# Side-chain recognition between a minibinder and a HigA2-like domain

The target was a HigA2-like helix-turn-helix domain-containing protein from Nitrospirota.

Target sequence: MTRATVTKGSGNVFRDLGFSEEKSAELILKSSLLQALQETIKGRGWKQVEAAVQLGIDQAKVSKLLAGQMAGFSIERLVHFLSLLGQDIEVTVRKAPHGRRRGTVRAKGTRIQKIPA

Starting binder sequence: QLIDYTRESVRKRILKLISKTKDKEKAARYRKVIEKVFASYPDLLKDPRNAARIFFGLQLLIQQ

Computed backbone of the complex, before any changes:
Amino acid sequence: MTRATVTKGSGNVFRDLGFSEEKSAELILKSSLLQALQETIKGRGWKQVEAAVQLGIDQAKVSKLLAGQMAGFSIERLVHFLSLLGQDIEVTVRKAPHGRRRGTVRAKGTRIQKIPA
Amino acid sequence: QLIDYTRESVRKRILKLISKTKDKEKAARYRKVIEKVFASYPDLLKDPRNAARIFFGLQLLIQQ
Repeated sequence: MTRATVTKGSGNVFRDLGFSEEKSAELILKSSLLQALQETIKGRGWKQVEAAVQLGIDQAKVSKLLAGQMAGFSIERLVHFLSLLGQDIEVTVRKAPHGRRRGTVRAKGTRIQKIPA
Repeated sequence: QLIDYTRESVRKRILKLISKTKDKEKAARYRKVIEKVFASYPDLLKDPRNAARIFFGLQLLIQQ
């Protein structure tokens, strides 16, 4: 076993906050989909009433979505909303390396991050 | 000491959230976790998505 090296984060901030592996995988995926949806709505310049019409939900749900209240939205529903707004979602499944018994979940965006110089 | 205003603003909001926790043992534990997170991940707060994740994750922990 290699010496445990403190990597710059585990790649999942919820693990670093102390959530279980299972919950961390759920939260990183759900938060990434929610944030992509928020960015899509923001990029369209919609007011909440317009976003409600476009997503087919009431304005109170839009308010919760924009506030990041993840508990009100399933992963399935967030995928549906992103598809409605013309976003493609790509999922890649690979075998976990031999040294890990449980797979991990990561989220990538096409243009999610700007790293300041 | 150079302090990033955005980083400090997020840190203040998280510490304020922890201070509202009535369970003193939980508050002490979460404070320690947050300090370790900020120390271990200097690039974490350059991406506002990670700052939001920390904030929402901590809210979930406190409400349990």

All structures were modeled rather than measured, so every effect on binding should be read as a prediction.

## The binder's helices and flanking loops

Trial 1 made the mutation V37I in the binder's second helix, where valine rested against target D16. The variant outperformed the starting design in silico and became the running best. Isoleucine kept the D16 contact and also reached target L17, so its extra carbon probably buried more nonpolar surface while preserving the branched shape.

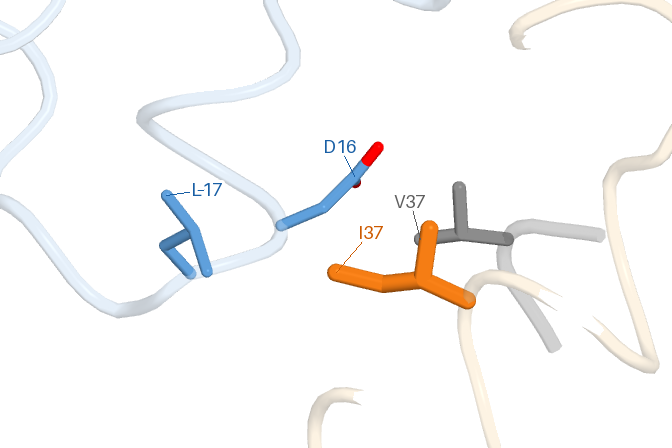
V37I beside target D16 and L17, with the old side chain in gray, the new one in orange and target residues in blue. The close-ups each come from a single predicted structure, whose polar contacts are dashed; the text goes by what most predictions agree on, which may be fewer bonds.

Trial 2 placed L61Y in the third helix, at a leucine that touched target F19. Predicted binding was about the same, and the mutation was not kept. Tyrosine lay against target L17 instead, while binder V33 lost its contact with that residue, suggesting an exchange of comparable interactions.

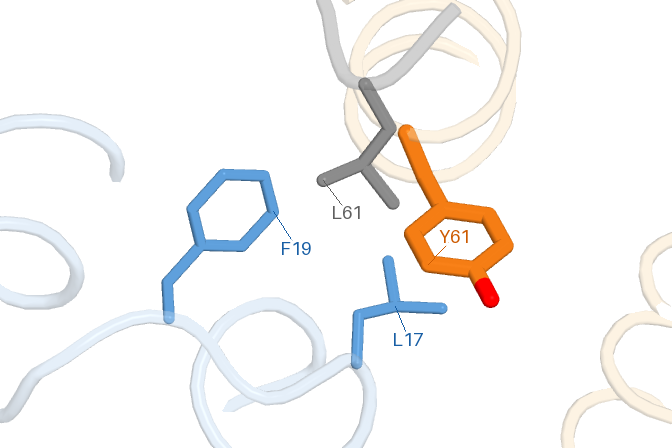
L61Y with target L17 and F19.

Trial 3 combined two loop mutations, L2F and L44E. Binder L2 had leaned on target E39, and binder L44 on target V13. The pair scored above the running best, and both were carried forward. The phenylalanine settled against target I41, K42 and L66, whereas the glutamate made no lasting target contact. Binder Q1 also gained a hydrogen bond to the backbone of target W46, and binder I3 met target A67. The larger ring plausibly anchored the N-terminal loop among aliphatic side chains, including the hydrocarbon stem of the lysine.

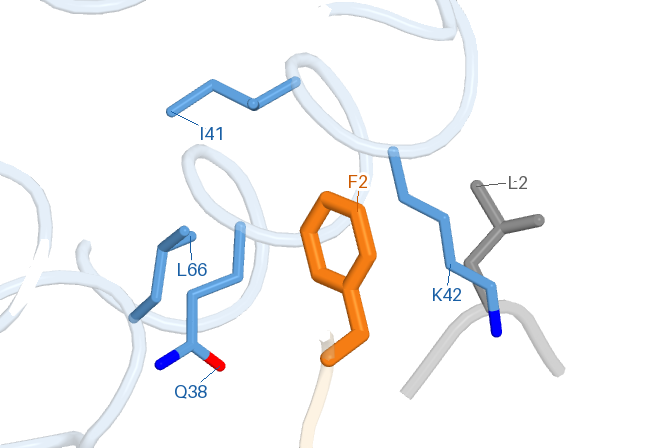
L2F near target Q38, I41, K42 and L66, with the old binder superimposed on the new pose.

Trial 4 brought together S40H in the second helix and R53T and L61Y in the third. The serine had only grazed target T7, K8 and G9, and the leucine now only brushed target L17 and F19. The arginine had lain along target V13, F14 and I28, hydrogen bonding to S31 and S32. Predicted binding was stronger, and this variant became the running best.

Histidine fitted against target K8 and G9, and tyrosine against L17. Threonine contacted target F14 and S31 and hydrogen bonded to S31 and Q35. Its methyl and hydroxyl groups may suit this partly polar surface, but no single mutation could be credited, and L61Y alone had made little difference earlier.

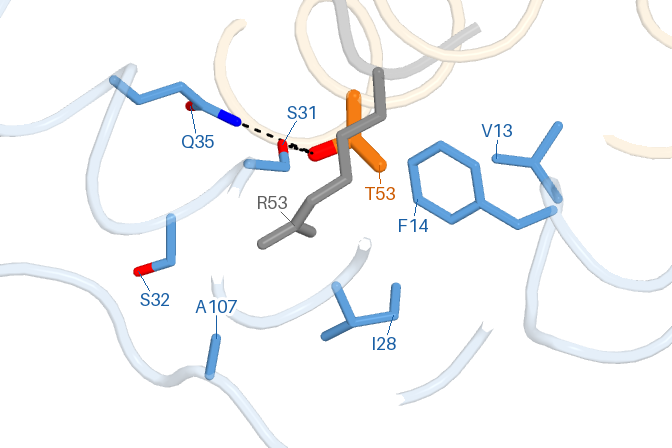
R53T among target residues including V13, F14, I28, S31, S32 and Q35.

## Around the target's N-terminal segment

Trial 5 altered the third helix with A52G, G57D and L60K. The alanine had touched target Q35, the glycine had sat just within reach of target F14, L17 and M70, and the leucine had covered target F19 and L27. The variant scored far below the running best and was discarded. It could not be placed reliably on the target, leaving its contacts unknown. Two new charges facing nonpolar surface were a likely burden, and glycine at position 52 may have loosened the helix.

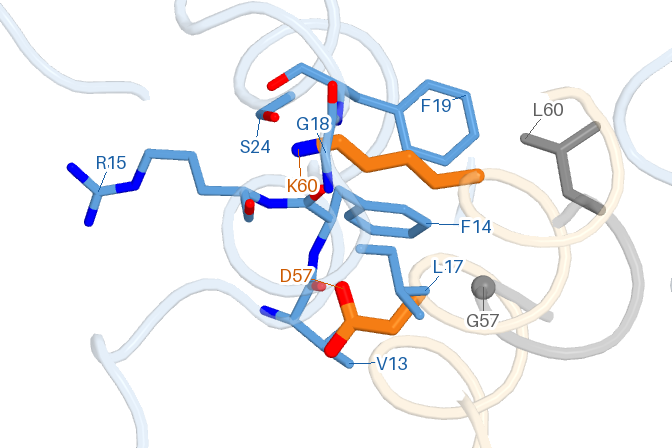
L60K and G57D overlaid on the earlier design's pose, near target residues including V13, F14, L17 and F19.

Trial 6 tested A39H at a second-helix position with no persistent target contact. The computed effect was roughly neutral, so alanine stayed. Histidine did not engage the target either, as might be expected at the margin of an interface.

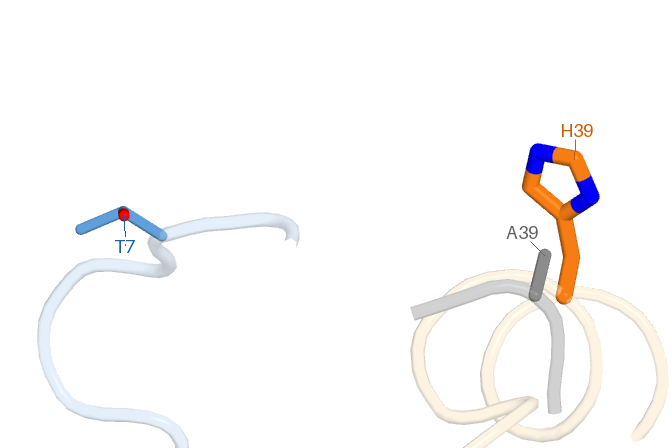
A39H with target T7.

Trial 7 joined the loop mutations F2Y and Y41N to Q59T in the third helix. Binder F2 had rested on target I41, K42 and L66. Binder Y41 had contacted target G9, V13 and D16, hydrogen bonding to D16 and the V13 backbone, while binder Q59 had bonded to the backbone of target A67 and G68. Together the mutations were predicted to destabilize the complex greatly, and none was retained.

The new tyrosine preserved the contacts of F2 and added a hydrogen bond to the backbone of target W46. However, the asparagine lost hold of the target, the threonine merely skimmed target Q69, and a salt bridge from binder R49 to target E39 disappeared. Shortening two hydrogen-bonding side chains seemed the likeliest cause, although neither change was tested alone.

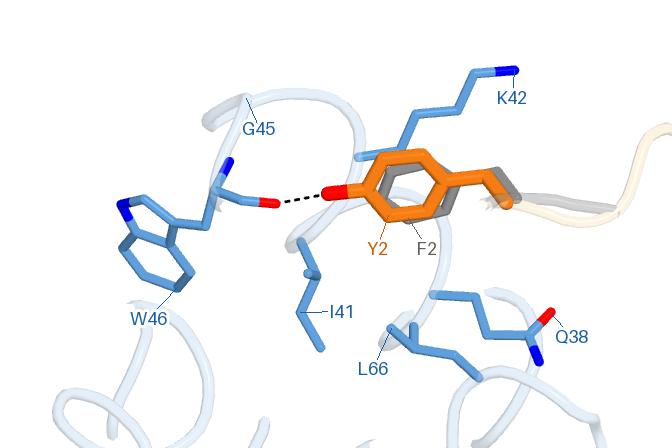
F2Y with target Q38, I41, K42, G45, W46 and L66.

Trial 8 paired A39M with H40N in the second helix. The alanine had no regular partner, and the histidine had lain against target K8 and G9. The variant scored about level with the running best, which remained in place. Methionine lightly touched target T5, V6 and T7. Asparagine hydrogen bonded to target T7, and its backbone bonded to that of G9, so polar contacts may have compensated for the lost ring.

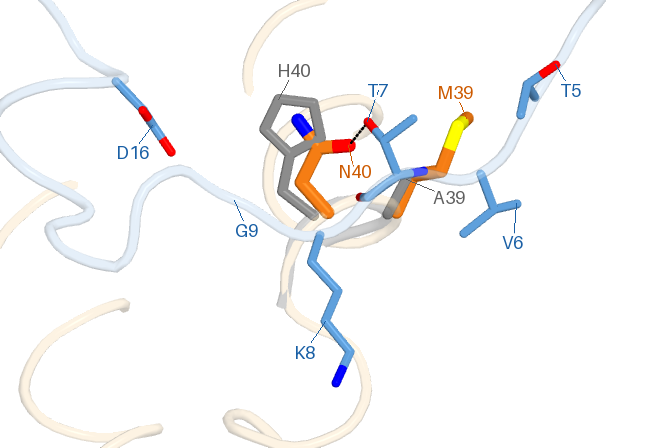
H40N and A39M beside target T5 through G9 and D16.

## The binder's N-terminal loop and target Q38

Trial 9 introduced Y5S in the N-terminal loop and Q63Y near the end of the third helix. Binder Y5 had hydrogen bonded to target Q38, and binder Q63 had made glancing contact with target Q69. Predicted binding was much weaker, and the pair was dropped. Neither new residue held a target contact. Binder Q1 also lost its bond to target W46, and binder F2 slipped off target I41 and L66, suggesting that the tyrosine had helped position the whole loop.

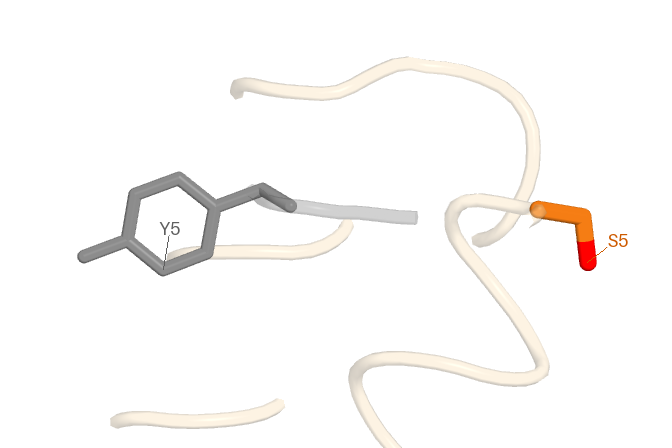
Y5S with the old binder superimposed on the new pose and no target residue near enough to be drawn.

Trial 10 made Y5W and Q63S, again replacing the hydrogen-bond partner of target Q38 and the loose neighbor of target Q69. This variant underperformed the running best in silico and was set aside. Tryptophan only brushed target Q38 and A67, and serine found no steady partner. A larger ring apparently could not stand in for the tyrosine, though the change at position 63 may have contributed.

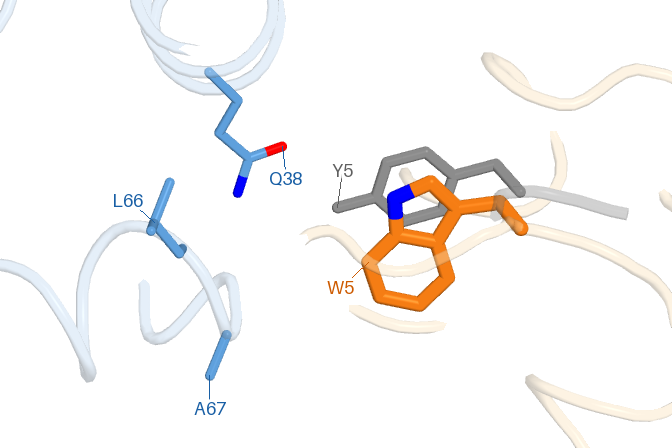
Y5W with target Q38, L66 and A67.

Trial 11 made Y5F alone, removing just the hydroxyl from the side chain that bonded to target Q38. The mutation was computed to be unfavorable, and tyrosine was kept. Phenylalanine scarcely reached Q38, and binder R49 came near the similarly charged target R111. The comparison suggested that the hydroxyl and its hydrogen bond mattered beyond anything the ring supplied.

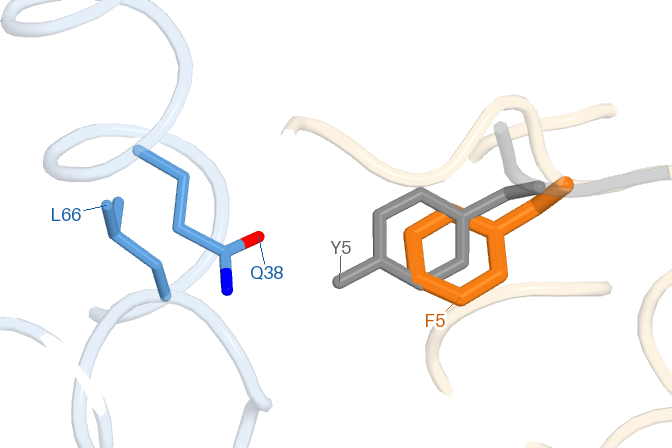
Y5F beside target Q38 and L66.

Trial 12 combined Y5Q with A39T and H40L in the second helix. The tyrosine had bonded to target Q38, the alanine had been unengaged, and the histidine had touched target K8 and G9. The combination scored far below the running best and went no further. Glutamine and threonine made no sustained contact, while leucine lay against target D16. Binder Q1, F2 and I3 lost their respective contacts with target W46, I41 and A67. Glutamine can form hydrogen bonds but perhaps lacked the reach and rigidity of tyrosine; its share of the loss could not be separated from the others.

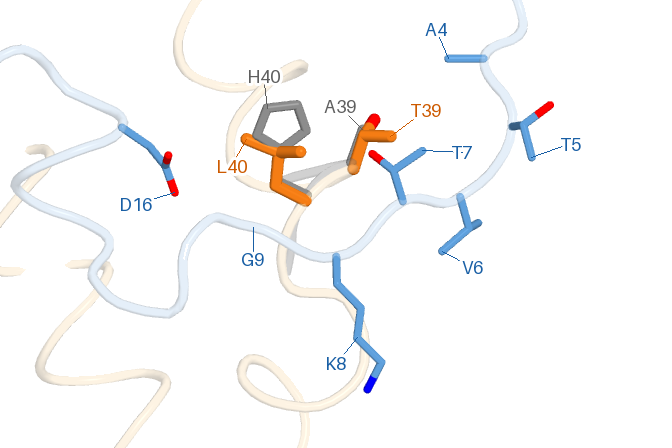
H40L and A39T with target A4 through G9 and D16.

## Packing by the third helix and the N-terminus

Trial 13 made I3V in the N-terminal loop and A52M and I54L in the third helix. The original residues had touched target A67, Q35 and V13, respectively. The set was computed to be strongly unfavorable and was not adopted. Methionine and leucine kept the same partners, but valine no longer held A67. The hydrogen bonds from binder Q1 and Y5 vanished, and binder T53 sat less closely against target S31. Small changes in shape may have shifted the fit, although the contacts did not reveal which mutation was responsible.

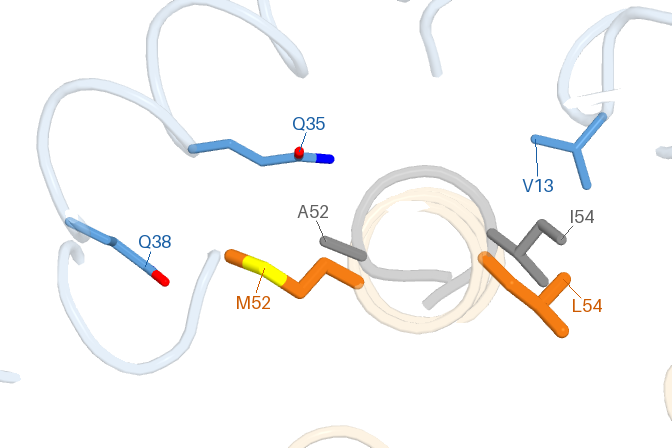
A52M and I54L with target V13, Q35 and Q38.

Trial 14 restored the starting residue with F2L, removing the ring that lay against target I41, K42 and L66. Predicted binding was weaker, so phenylalanine remained. Leucine touched target Q38, K42 and L66 but missed I41, and binder Q1 lost its bond to target W46. This reversal isolated one mutation from trial 3 and supported the idea that the ring filled the site more completely.

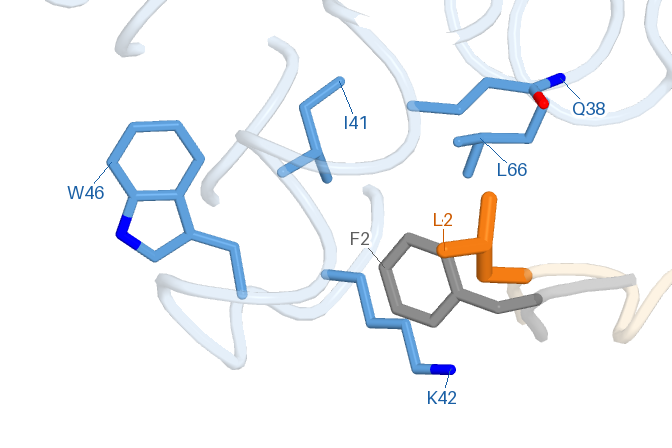
F2L among target Q38, I41, K42, W46 and L66.

Trial 15 examined L60K by itself, at the third-helix leucine covering target F19 and L27. It was predicted to destabilize the complex severely and was rejected. Lysine still lay along both residues, but its positive charge approached target K23. Binder Q1 and R49 lost hydrogen bonds, and binder T53 parted from target F14. Repulsion and the cost of drawing a charge out of water probably explained the result, and may have contributed in trial 5.

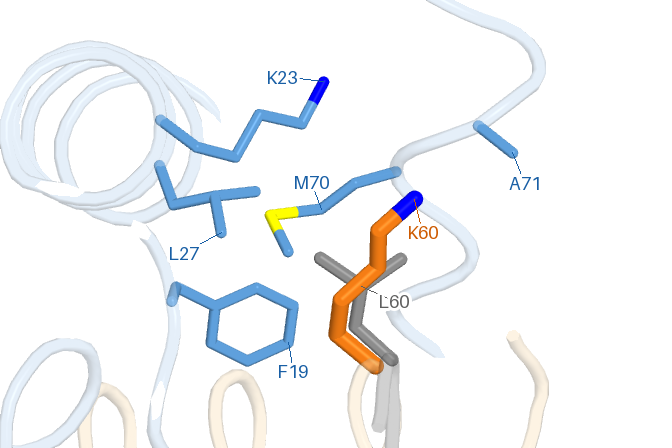
L60K with target F19, K23, L27, M70 and A71.

Trial 16 coupled Q1Y at the N-terminus with F56I in the third helix. The glutamine had bonded to the backbone of target W46, and the phenylalanine had spanned target S31, L34, Q35, G68 and M70. The pair underperformed in silico, leaving the running best unchanged. Tyrosine retained the hydrogen bond and added contacts with target K47, Q48 and L66. Isoleucine reached only Q35 and M70, and binder R49 and T53 lost their respective hydrogen bonds to target Q35 and S31. Losses along the helix seemingly outweighed gains at the terminus, though neither mutation was isolated.

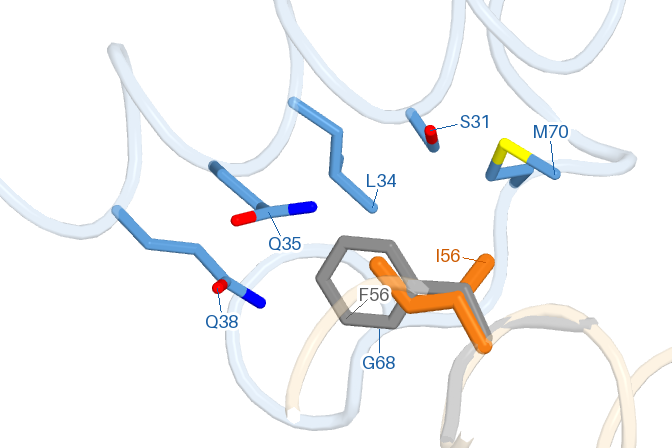
F56I with target S31, L34, Q35, Q38, G68 and M70.

## The interface as a whole

The best design overall was the variant from trial 4, carrying L2F, V37I, S40H, L44E, R53T and L61Y. It scored far above the starting design, and its interface was modeled with confidence.

Final binder sequence: QFIDYTRESVRKRILKLISKTKDKEKAARYRKVIEKIFAHYPDELKDPRNAATIFFGLQLYIQQ

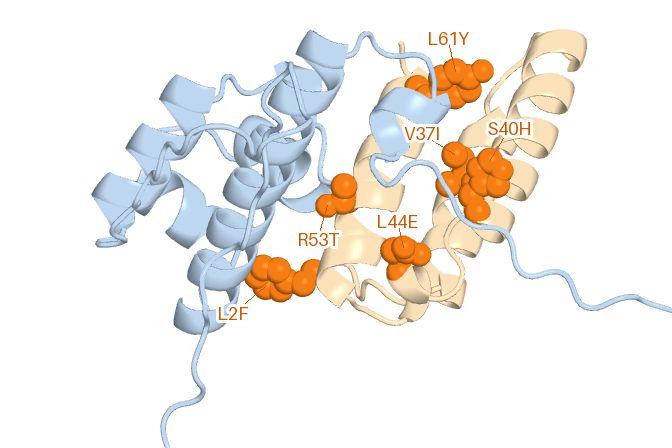
The final complex, with the target in pale blue, the binder in pale orange and side chains that differ from the start as orange spheres.

The predictions favored a binder that held the target through three regions. In the N-terminal loop, they preferred phenylalanine to leucine at position 2, against target I41, K42 and L66, and a tyrosine at position 5 able to hydrogen bond to target Q38. Around the second helix, they favored isoleucine at 37 against target V13 and L17 and, less certainly, tyrosine at 41 bonding to target V13 and D16. Binder position 39 tolerated substitution, and position 40 accepted histidine or asparagine.

On the third helix, the clearest preference was for nonpolar leucine over lysine at 60, facing target F19 and L27, while either leucine or tyrosine served at 61. Combined mutations also pointed toward alanine at 52, threonine at 53, a broad aromatic ring at 56 and a glutamine at 59 long enough to reach the target backbone. The predictions argued against placing charge on the target's nonpolar patch, shrinking the binder's aromatic anchors, or removing the polar groups with which its loops held the target.